How does a binder cover a patch of protein where oily side chains lie among charges of both signs? Burying the oily groups is favorable, but a charge stripped of its water usually needs a partner. Glutaredoxin poses this problem across a surface of helix, strand and loop, and the binder here is a nanobody.

Target sequence: MPAIDIYTQPGCPYCIRAVRLLTQKGVPFNEINAPHGTPERAESTSRSGGRTTVPQIFIDNTPIGGCDDLMALERAGRLDTLLGKD

Starting nanobody: QVQLVESGGGLVQPGGSLRLSCAASRSLDNALVAGWYRQAPGKERESVASHLLGRIKDYADSVKGRFTISRDNAKNTVYLQMNSLKPEDTAVYYCTTLYRGDGRLSWGQGTQVTVSS

Co-folded model of the target and the binder:
């Protein structure tokens, strides 16, 4: 199973949507609370190559991007393969 | 924004071969998806071949064993080698990419492939 990390913050609608999709897929993932100004937000920014926003999603340490990127992979029918569900 | 320019389409007889090329204006190193869709007259667009995260090649069942996706990162170019072409492969072929941060697939203008005797 691939290692999946998602950085989020409280009250973030895009984060809620992204987490809901991953939950619906039924795969294990690590949700990391990363409010602005925390070490976790700095980690998210570093791992994503400079993106300061949340959510930020990683599959086996490959940065996928945010909610819109995750949804685009799902719409294209490619997300299940990347999550190891095929 | 990425610019995608397809080339290599044309008219070919059944059993023939074509190689499609797609030049991307951004480095393919950061592409989550680089691939090809096609649309035949009166049909919906369908995925043909995709290169995912730069390591996973995925093909439609109808083209497996006949088509090969590849890429040259130094040239920012994605290729589709199409062998043993059949009339049902007739379509407009579109290069597609998804770069991290874009939130949507990007599409080229398409190149026509016609397989007819």
């Amino acid at each position: 199973m691939p290692a999946i990390d998602i950085y989020t913050q409280p009250g973030c609608p895009y984060c809620i949507r992204a987490v809901r999709l991953l939950t619906q897929k039924g795969v294990p993932f690590n949700e990391i609370n990363a409010p602005h100004g925390t070490p976790e937000r700095a980690e998210s920014t570093s791992r994503s190559g400079g993106r300061t926003t949340v959510p930020q999603i990683f599959i086996d340490n490959t940065p996928i991007g945010g909610c819109d990127d995750l949804m685009a992979l799902e719409r294209a029918g490619r997300l299940d393969t990347l999550l190891g569900k095929d | 924004q990425v610019q995608l320019v397809e080339s290599g389409g044309g008219l070919v007889q059944p059993g023939g071969s074509l190689r499609l090329s797609c030049a991307a204006s951004r480095s393919l190193d950061n592409a989550l998806v680089a691939g090809w869709y096609r649309q035949a007259p009166g049909k919906e667009r369908e995925s043909v071949a995709s290169h995912l995260l730069g390591r996973i090649k995925d093909y439609a069942d109808s083209v497996k064993g006949r088509f090969t996706i590849s890429r040259d990162n130094a040239k920012n170019t994605v290729y589709l080698q199409m062998n043993s072409l059949k009339p049902e492969d007739t379509a407009v072929y579109y290069c597609t990419t998804l770069y991290r941060g874009d939130g949507r697939l990007s599409w080229g203008q398409g190149t026509q492939v016609t397989v007819s005797s």

Every structure and outcome below comes from computation, with nothing measured in a laboratory. Residues are numbered sequentially along each chain, not by an antibody convention. Each variant is compared with its parent, the best design up to that point.

## L32→R

The binder's L32, in CDR1, rests against target I64. How does predicted binding shift with L32→R? It shifts downward, and the starting design remains the parent.

The arginine forms a salt bridge with target D69, but the I64 contact disappears and the pose moves, separating binder L98 from target L73 and binder L53 from target L82. The ion pair probably cannot repay the disturbed hydrophobic packing.

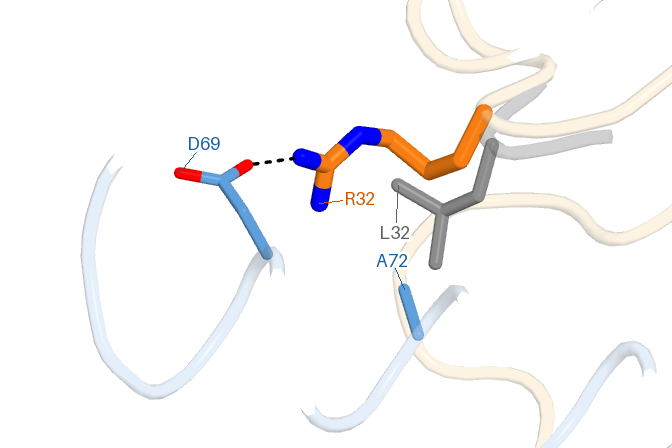
L32→R near target D69 and A72, with the old binder laid onto the new pose; the old side chain is gray, the new one orange and target residues blue. Throughout, dashed lines are the polar contacts of just the one model drawn; only those that persist from model to model count as bonds in the text.

## R100→E/D102→H

In CDR3, R100 lies across target P63, I64 and G65, hydrogen bonding to P63 and R51 while sitting near R51's positive charge. The backbone of binder D102 bonds to target D69. Is R100→E/D102→H predicted to bind more strongly than the parent? No, more weakly.

E100 pairs with R51 and bonds to the G65 backbone, but H102 only grazes D69, and binder G103 loses its bond to D69 too. The loop's lost anchoring may outweigh the salt bridge, though neither mutation can be blamed alone.

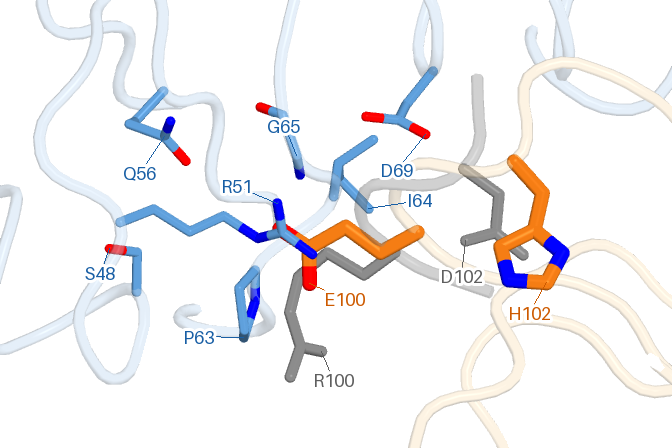
R100→E/D102→H with target R51, P63, I64, G65 and D69.

## R55→Q

R55, in CDR2, makes only glancing contact with target D60 and T62. Is R55→Q an upgrade for predicted binding? No, it is a sideways move, and the parent stays.

The glutamine hydrogen bonds to T62 and binder L32 reaches target L73, while two CDR3 backbone bonds are lost. These changes may cancel, and a positive charge at 55 seems dispensable.

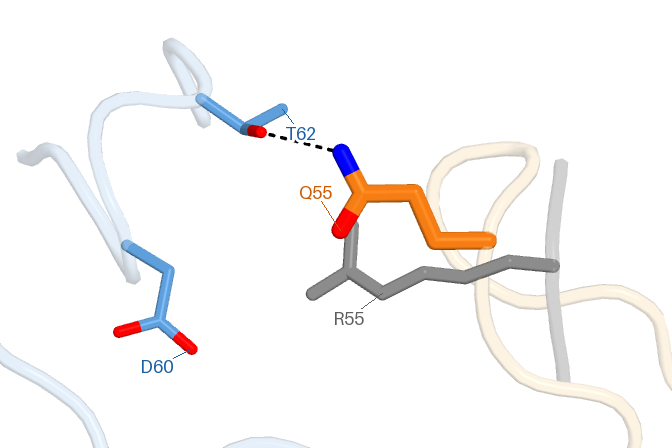
R55→Q beside target D60 and T62.

## S50→T/R55→E

CDR2's S50 just brushes target R78, and R55 again sits by target D60 and T62. Is S50→T/R55→E expected to hold the target as well as before? No, far less well.

No reliable pose emerges. The glutamate might repel D60, or threonine's extra methyl might crowd its neighbors, but the two effects cannot be separated.

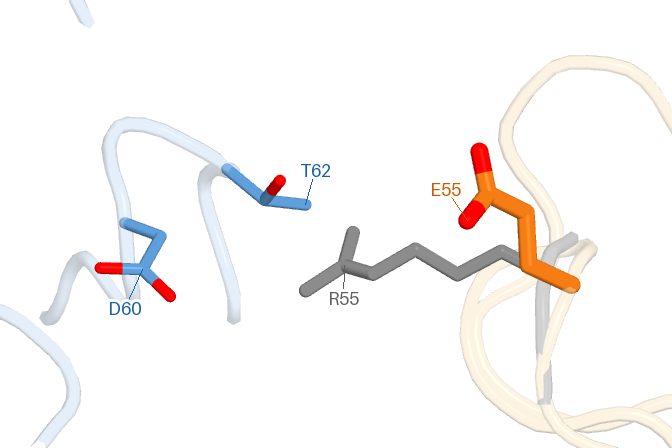
R55→E near target D60 and T62, with the variant laid onto the parent's pose.

## R100→L

Binder R100 covers the target strand from P63 to G65, with two hydrogen bonds and a like charge nearby in target R51. Which way does predicted binding move with R100→L? It moves upward, and this variant becomes the parent.

Leucine gives up both hydrogen bonds but keeps the strand covered and also leans on R51. It likely helps by removing the repulsion while still offering a sizeable nonpolar surface.

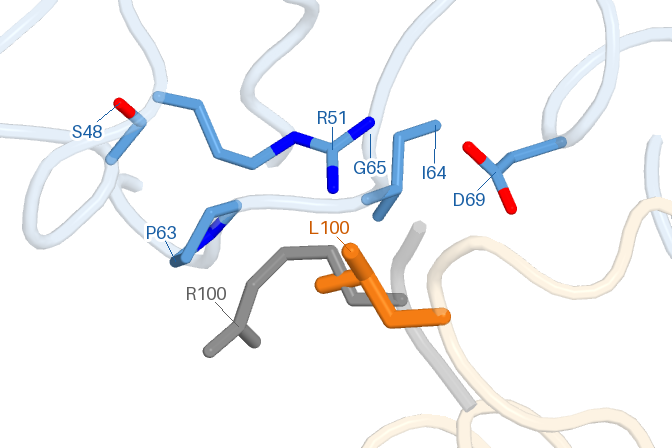
R100→L with target R51, P63, I64 and G65.

## L53→F

In the new parent, CDR2's L53 nestles among target T62, I64 and L82. Is the L53→F variant a stronger predicted binder? No, it is much weaker.

The ring keeps those neighbors and adds target I59, but binder L100 loses touch with target R51 and G65. A plausible reading is that the bulkier ring props the surfaces apart at CDR3's expense.

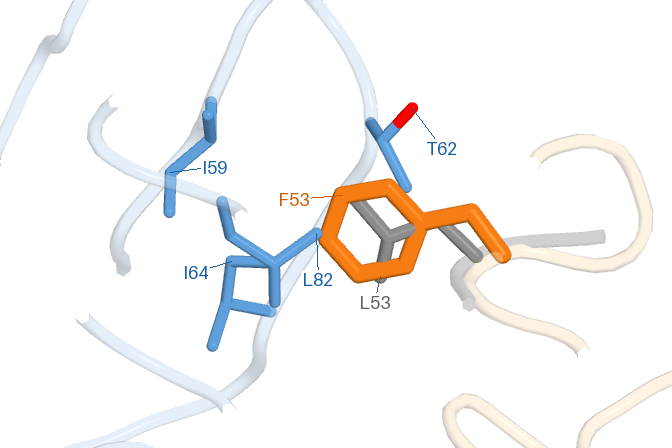
L53→F among target I59, T62, I64 and L82.

## L100→I/G103→D

Binder L100 touches target R51, P63, I64 and G65, and the backbone of binder G103 now bonds to target R75. Is L100→I/G103→D a predicted upgrade? Yes, a large one, and both mutations are carried forward.

I100 trades P63 for target D69, and D103 keeps the backbone bond to R75. Elsewhere, binder L32 reaches target L73, and binder Y37 and S50 gain hydrogen bonds to target R78. Binder D58 loses a salt bridge to R78, and Y37 a bond to target A76.

Isoleucine may fit better, and replacing glycine may stiffen the loop while placing an acid near R75. The credit belongs to the pair.

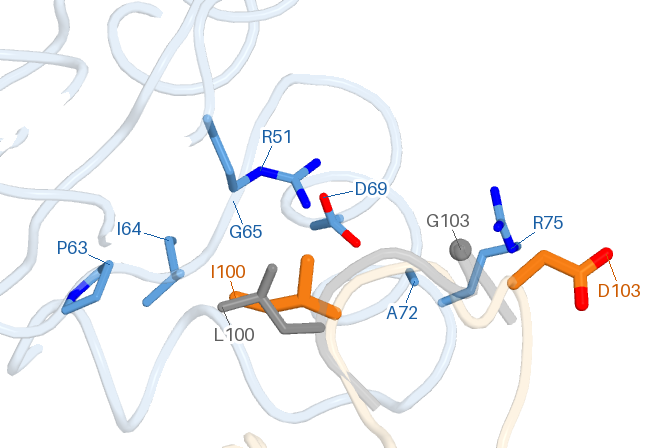
L100→I/G103→D with target R51, I64, G65, D69 and R75.

## I100→V

The binder's I100 spans target R51, I64, G65 and D69. Does I100→V, one carbon smaller, hold on as well in the prediction? No, it holds less well.

Valine keeps G65 and D69 but falls short of R51 and I64. Since it shares isoleucine's branching, the loss probably reflects its shorter reach.

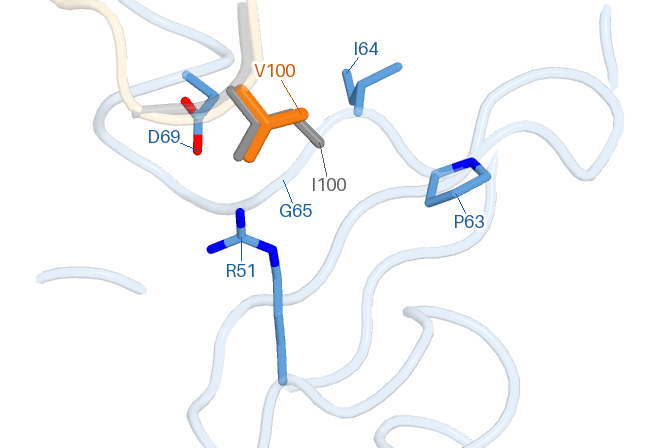
I100→V with target R51, I64, G65 and D69.

## L98→I

L98, in CDR3, presses against A72 and L73 on a target helix. What happens to computed binding with L98→I? It falls sharply.

Isoleucine only skims A72, L73 and A76. It has the same atoms as leucine but branches closer to the backbone, which apparently leaves too little bulk where the helix lies.

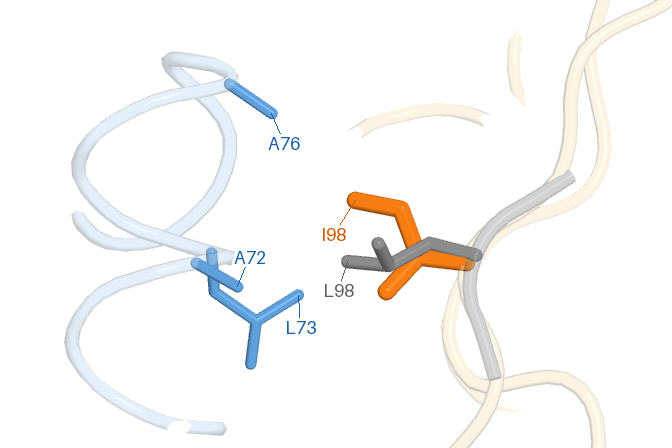
L98→I facing target A72, L73 and A76.

## L105→E

Further along CDR3, L105 sits against target A76. Is L105→E predicted to be the stronger binder? No, it is about equivalent, and the parent keeps its leucine.

The glutamate still touches A76 and adds a salt bridge to target R78, which binder V33 now contacts too. The cost of pulling a carboxylate from water may offset these gains.

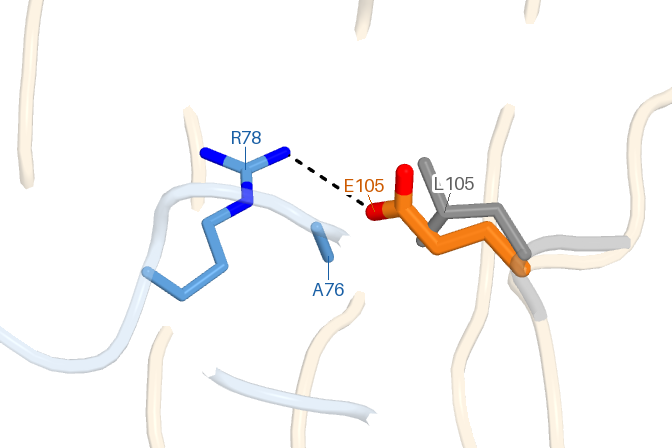
L105→E beside target A76 and R78.

## D58→Q

D58, in CDR2, now has only a faint contact with target T81. Is D58→Q an upgrade in predicted binding? No, it is a steep downgrade.

The variant has no dependable pose, which so slight a contact does not explain. D58 paired with target R78 in an earlier parent, so its charge may still matter there, or it may support the binder's own loop.

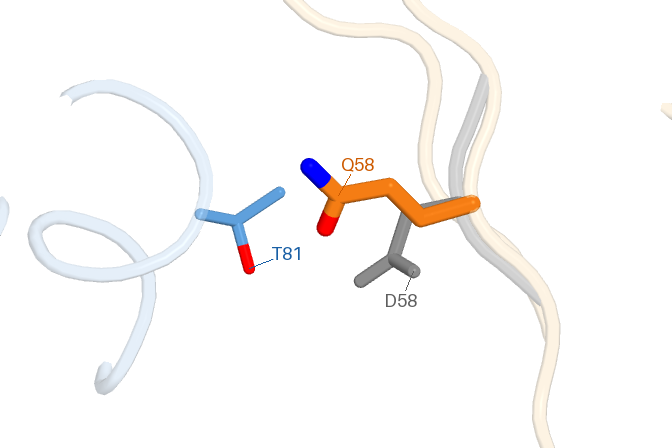
D58→Q near target T81, with the variant laid onto the parent's pose.

## S50→D

The binder's S50 hydrogen bonds to target R78. Is S50→D expected to grip the target as well as before? Yes, and even better, so it becomes the parent.

The hydrogen bond becomes a salt bridge, and binder V33 settles against R78. Aspartate probably suits this spot because it adds a complementary charge, with little extra bulk, where a polar contact already exists.

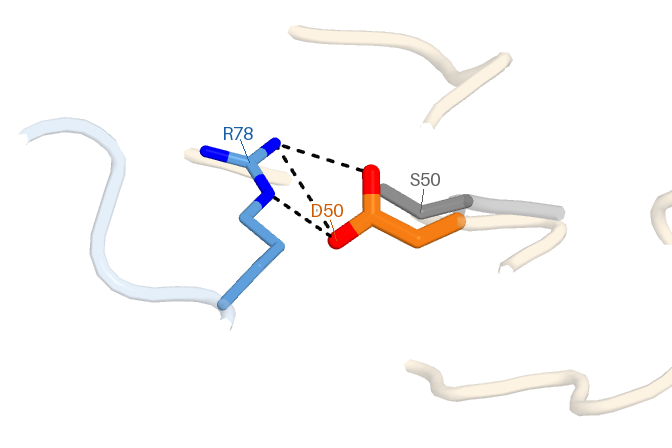
S50→D beside target R78.

## I56→V

CDR2's I56 lightly touches target T81 and L82. How does modelled binding shift, if at all, with I56→V? It stays about level, and the parent is kept.

Valine still grazes T81 and leaves L82. The missing carbon was presumably burying little surface.

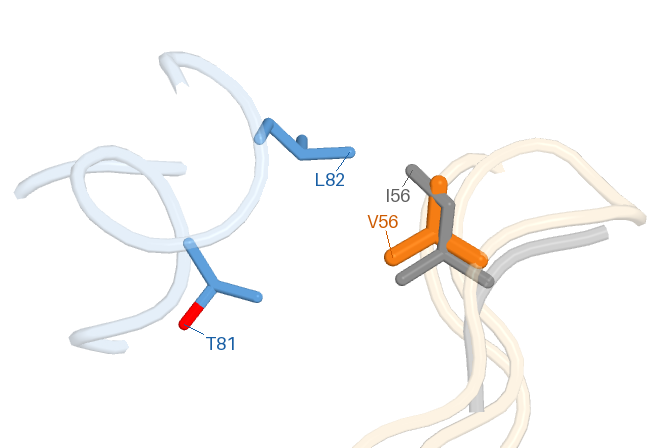
I56→V near target T81 and L82.

## D50→P

Binder D50 forms the salt bridge with target R78. Does D50→P make a stronger predicted binder? No, a far weaker one.

No convincing pose is found. Proline offers R78 neither a charge nor a side-chain hydrogen bond, and its ring may also distort the binder's backbone.

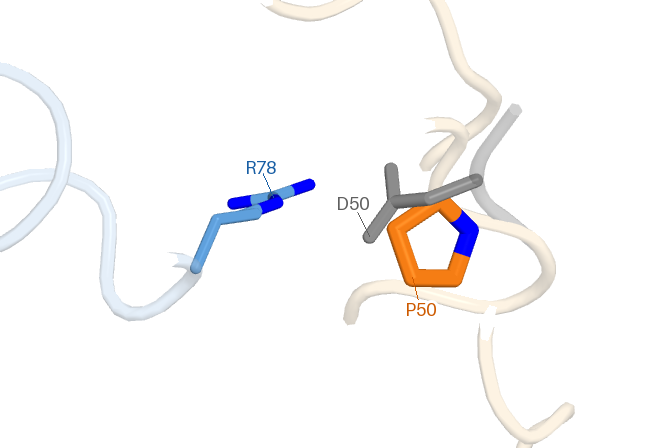
D50→P near target R78, with the variant laid onto the parent's pose.

## D50→Y

The parent's D50 is still paired with target R78. Is D50→Y an upgrade in the prediction? No, it is a major downgrade.

Tyrosine hydrogen bonds to R78 and lies against it, but the charge pairing is gone. Lost charge is probably only part of the cost, since neutral serine served in earlier parents. The ring may also be too large.

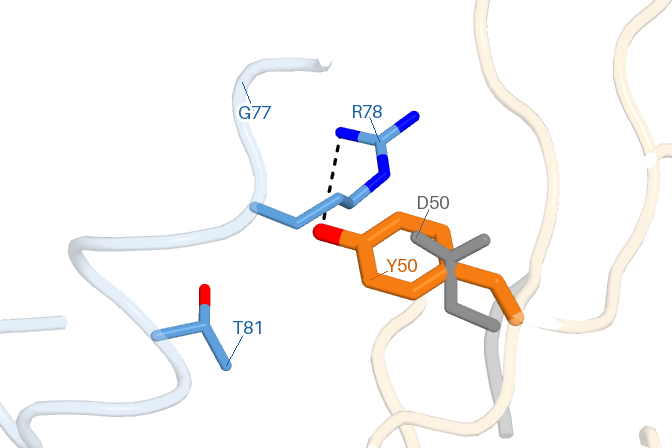
D50→Y with target G77, R78 and T81.

## I100→M

Binder I100 contacts target R51, I64, G65 and D69. Is I100→M predicted to hold on as well? Yes, about as well, and isoleucine stays.

Methionine keeps all these neighbors and adds target P63, while binder L53 slips away from target I59. An unbranched chain can evidently serve here, suggesting that nonpolar reach matters more than exact shape.

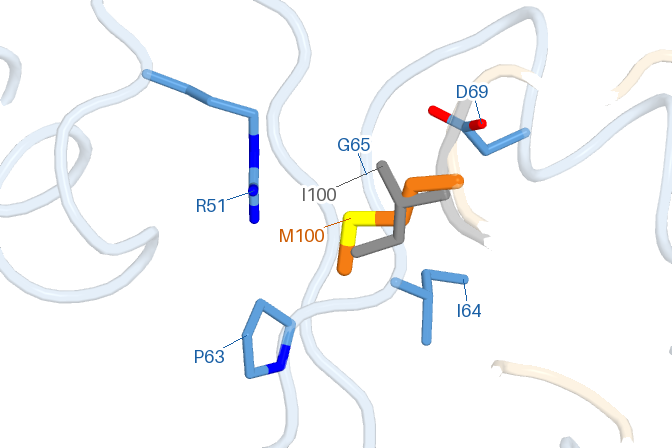
I100→M with target R51, P63, I64, G65 and D69.

## R55→K

In this parent, binder R55 hydrogen bonds to target T62 and the backbone of target I59. Does predicted binding shift with R55→K? Not appreciably, so arginine is retained.

Lysine keeps the T62 bond and switches to the backbone of target D60. As with glutamine earlier, another long hydrogen bond donor seems sufficient.

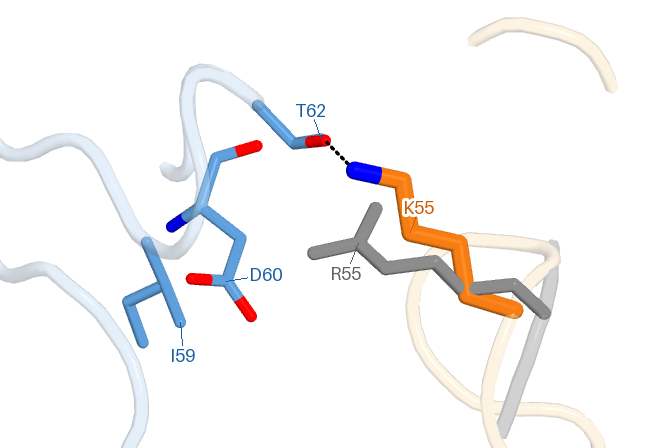
R55→K with target I59, D60 and T62.

## What the target favors

The best design carries S50→D/R100→I/G103→D. It is predicted to bind far better than the start, with a confidently modelled interface.

Final nanobody: QVQLVESGGGLVQPGGSLRLSCAASRSLDNALVAGWYRQAPGKERESVADHLLGRIKDYADSVKGRFTISRDNAKNTVYLQMNSLKPEDTAVYYCTTLYIGDDRLSWGQGTQVTVSS

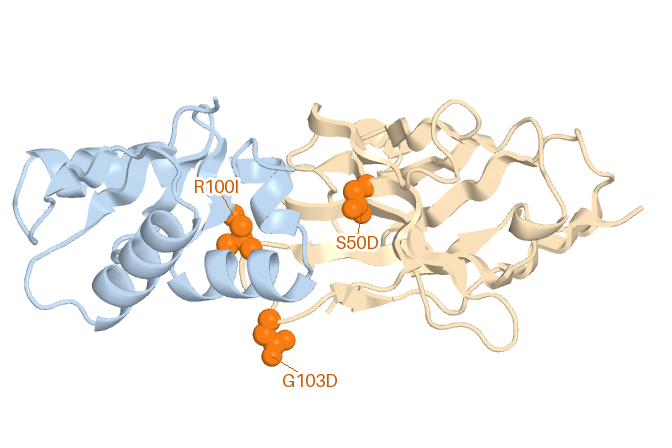
The final complex, with the target pale blue, the binder pale orange and the side chains that differ from the start as orange spheres.

The predictions favor a closely fitted hydrophobic center. Binder L32 covers target I64 and L73, L98 meets A72 and L73, and L52 and L53 gather around L82. Leucine fares better than the alternatives tried at 32, 53 and 98. Binder position 100 favors a nonpolar chain long enough to reach target R51 and I64, such as isoleucine or methionine.

Around that center, target R78 favors a compact acid at binder position 50, supported by V33 and the framework residue Y37. CDR3 is anchored by backbone bonds from G101 to target D69 and from D103 to target R75. Binder D58 is worth keeping, though the reason is uncertain, while positions 55, 56 and 105 tolerate some change.

The predictions argue against arginine at binder position 32 or 100, aromatic bulk at 50 or 53, proline at 50, isoleucine at 98 and valine at 100. They also caution against adding a salt bridge at the expense of existing packing or backbone bonds.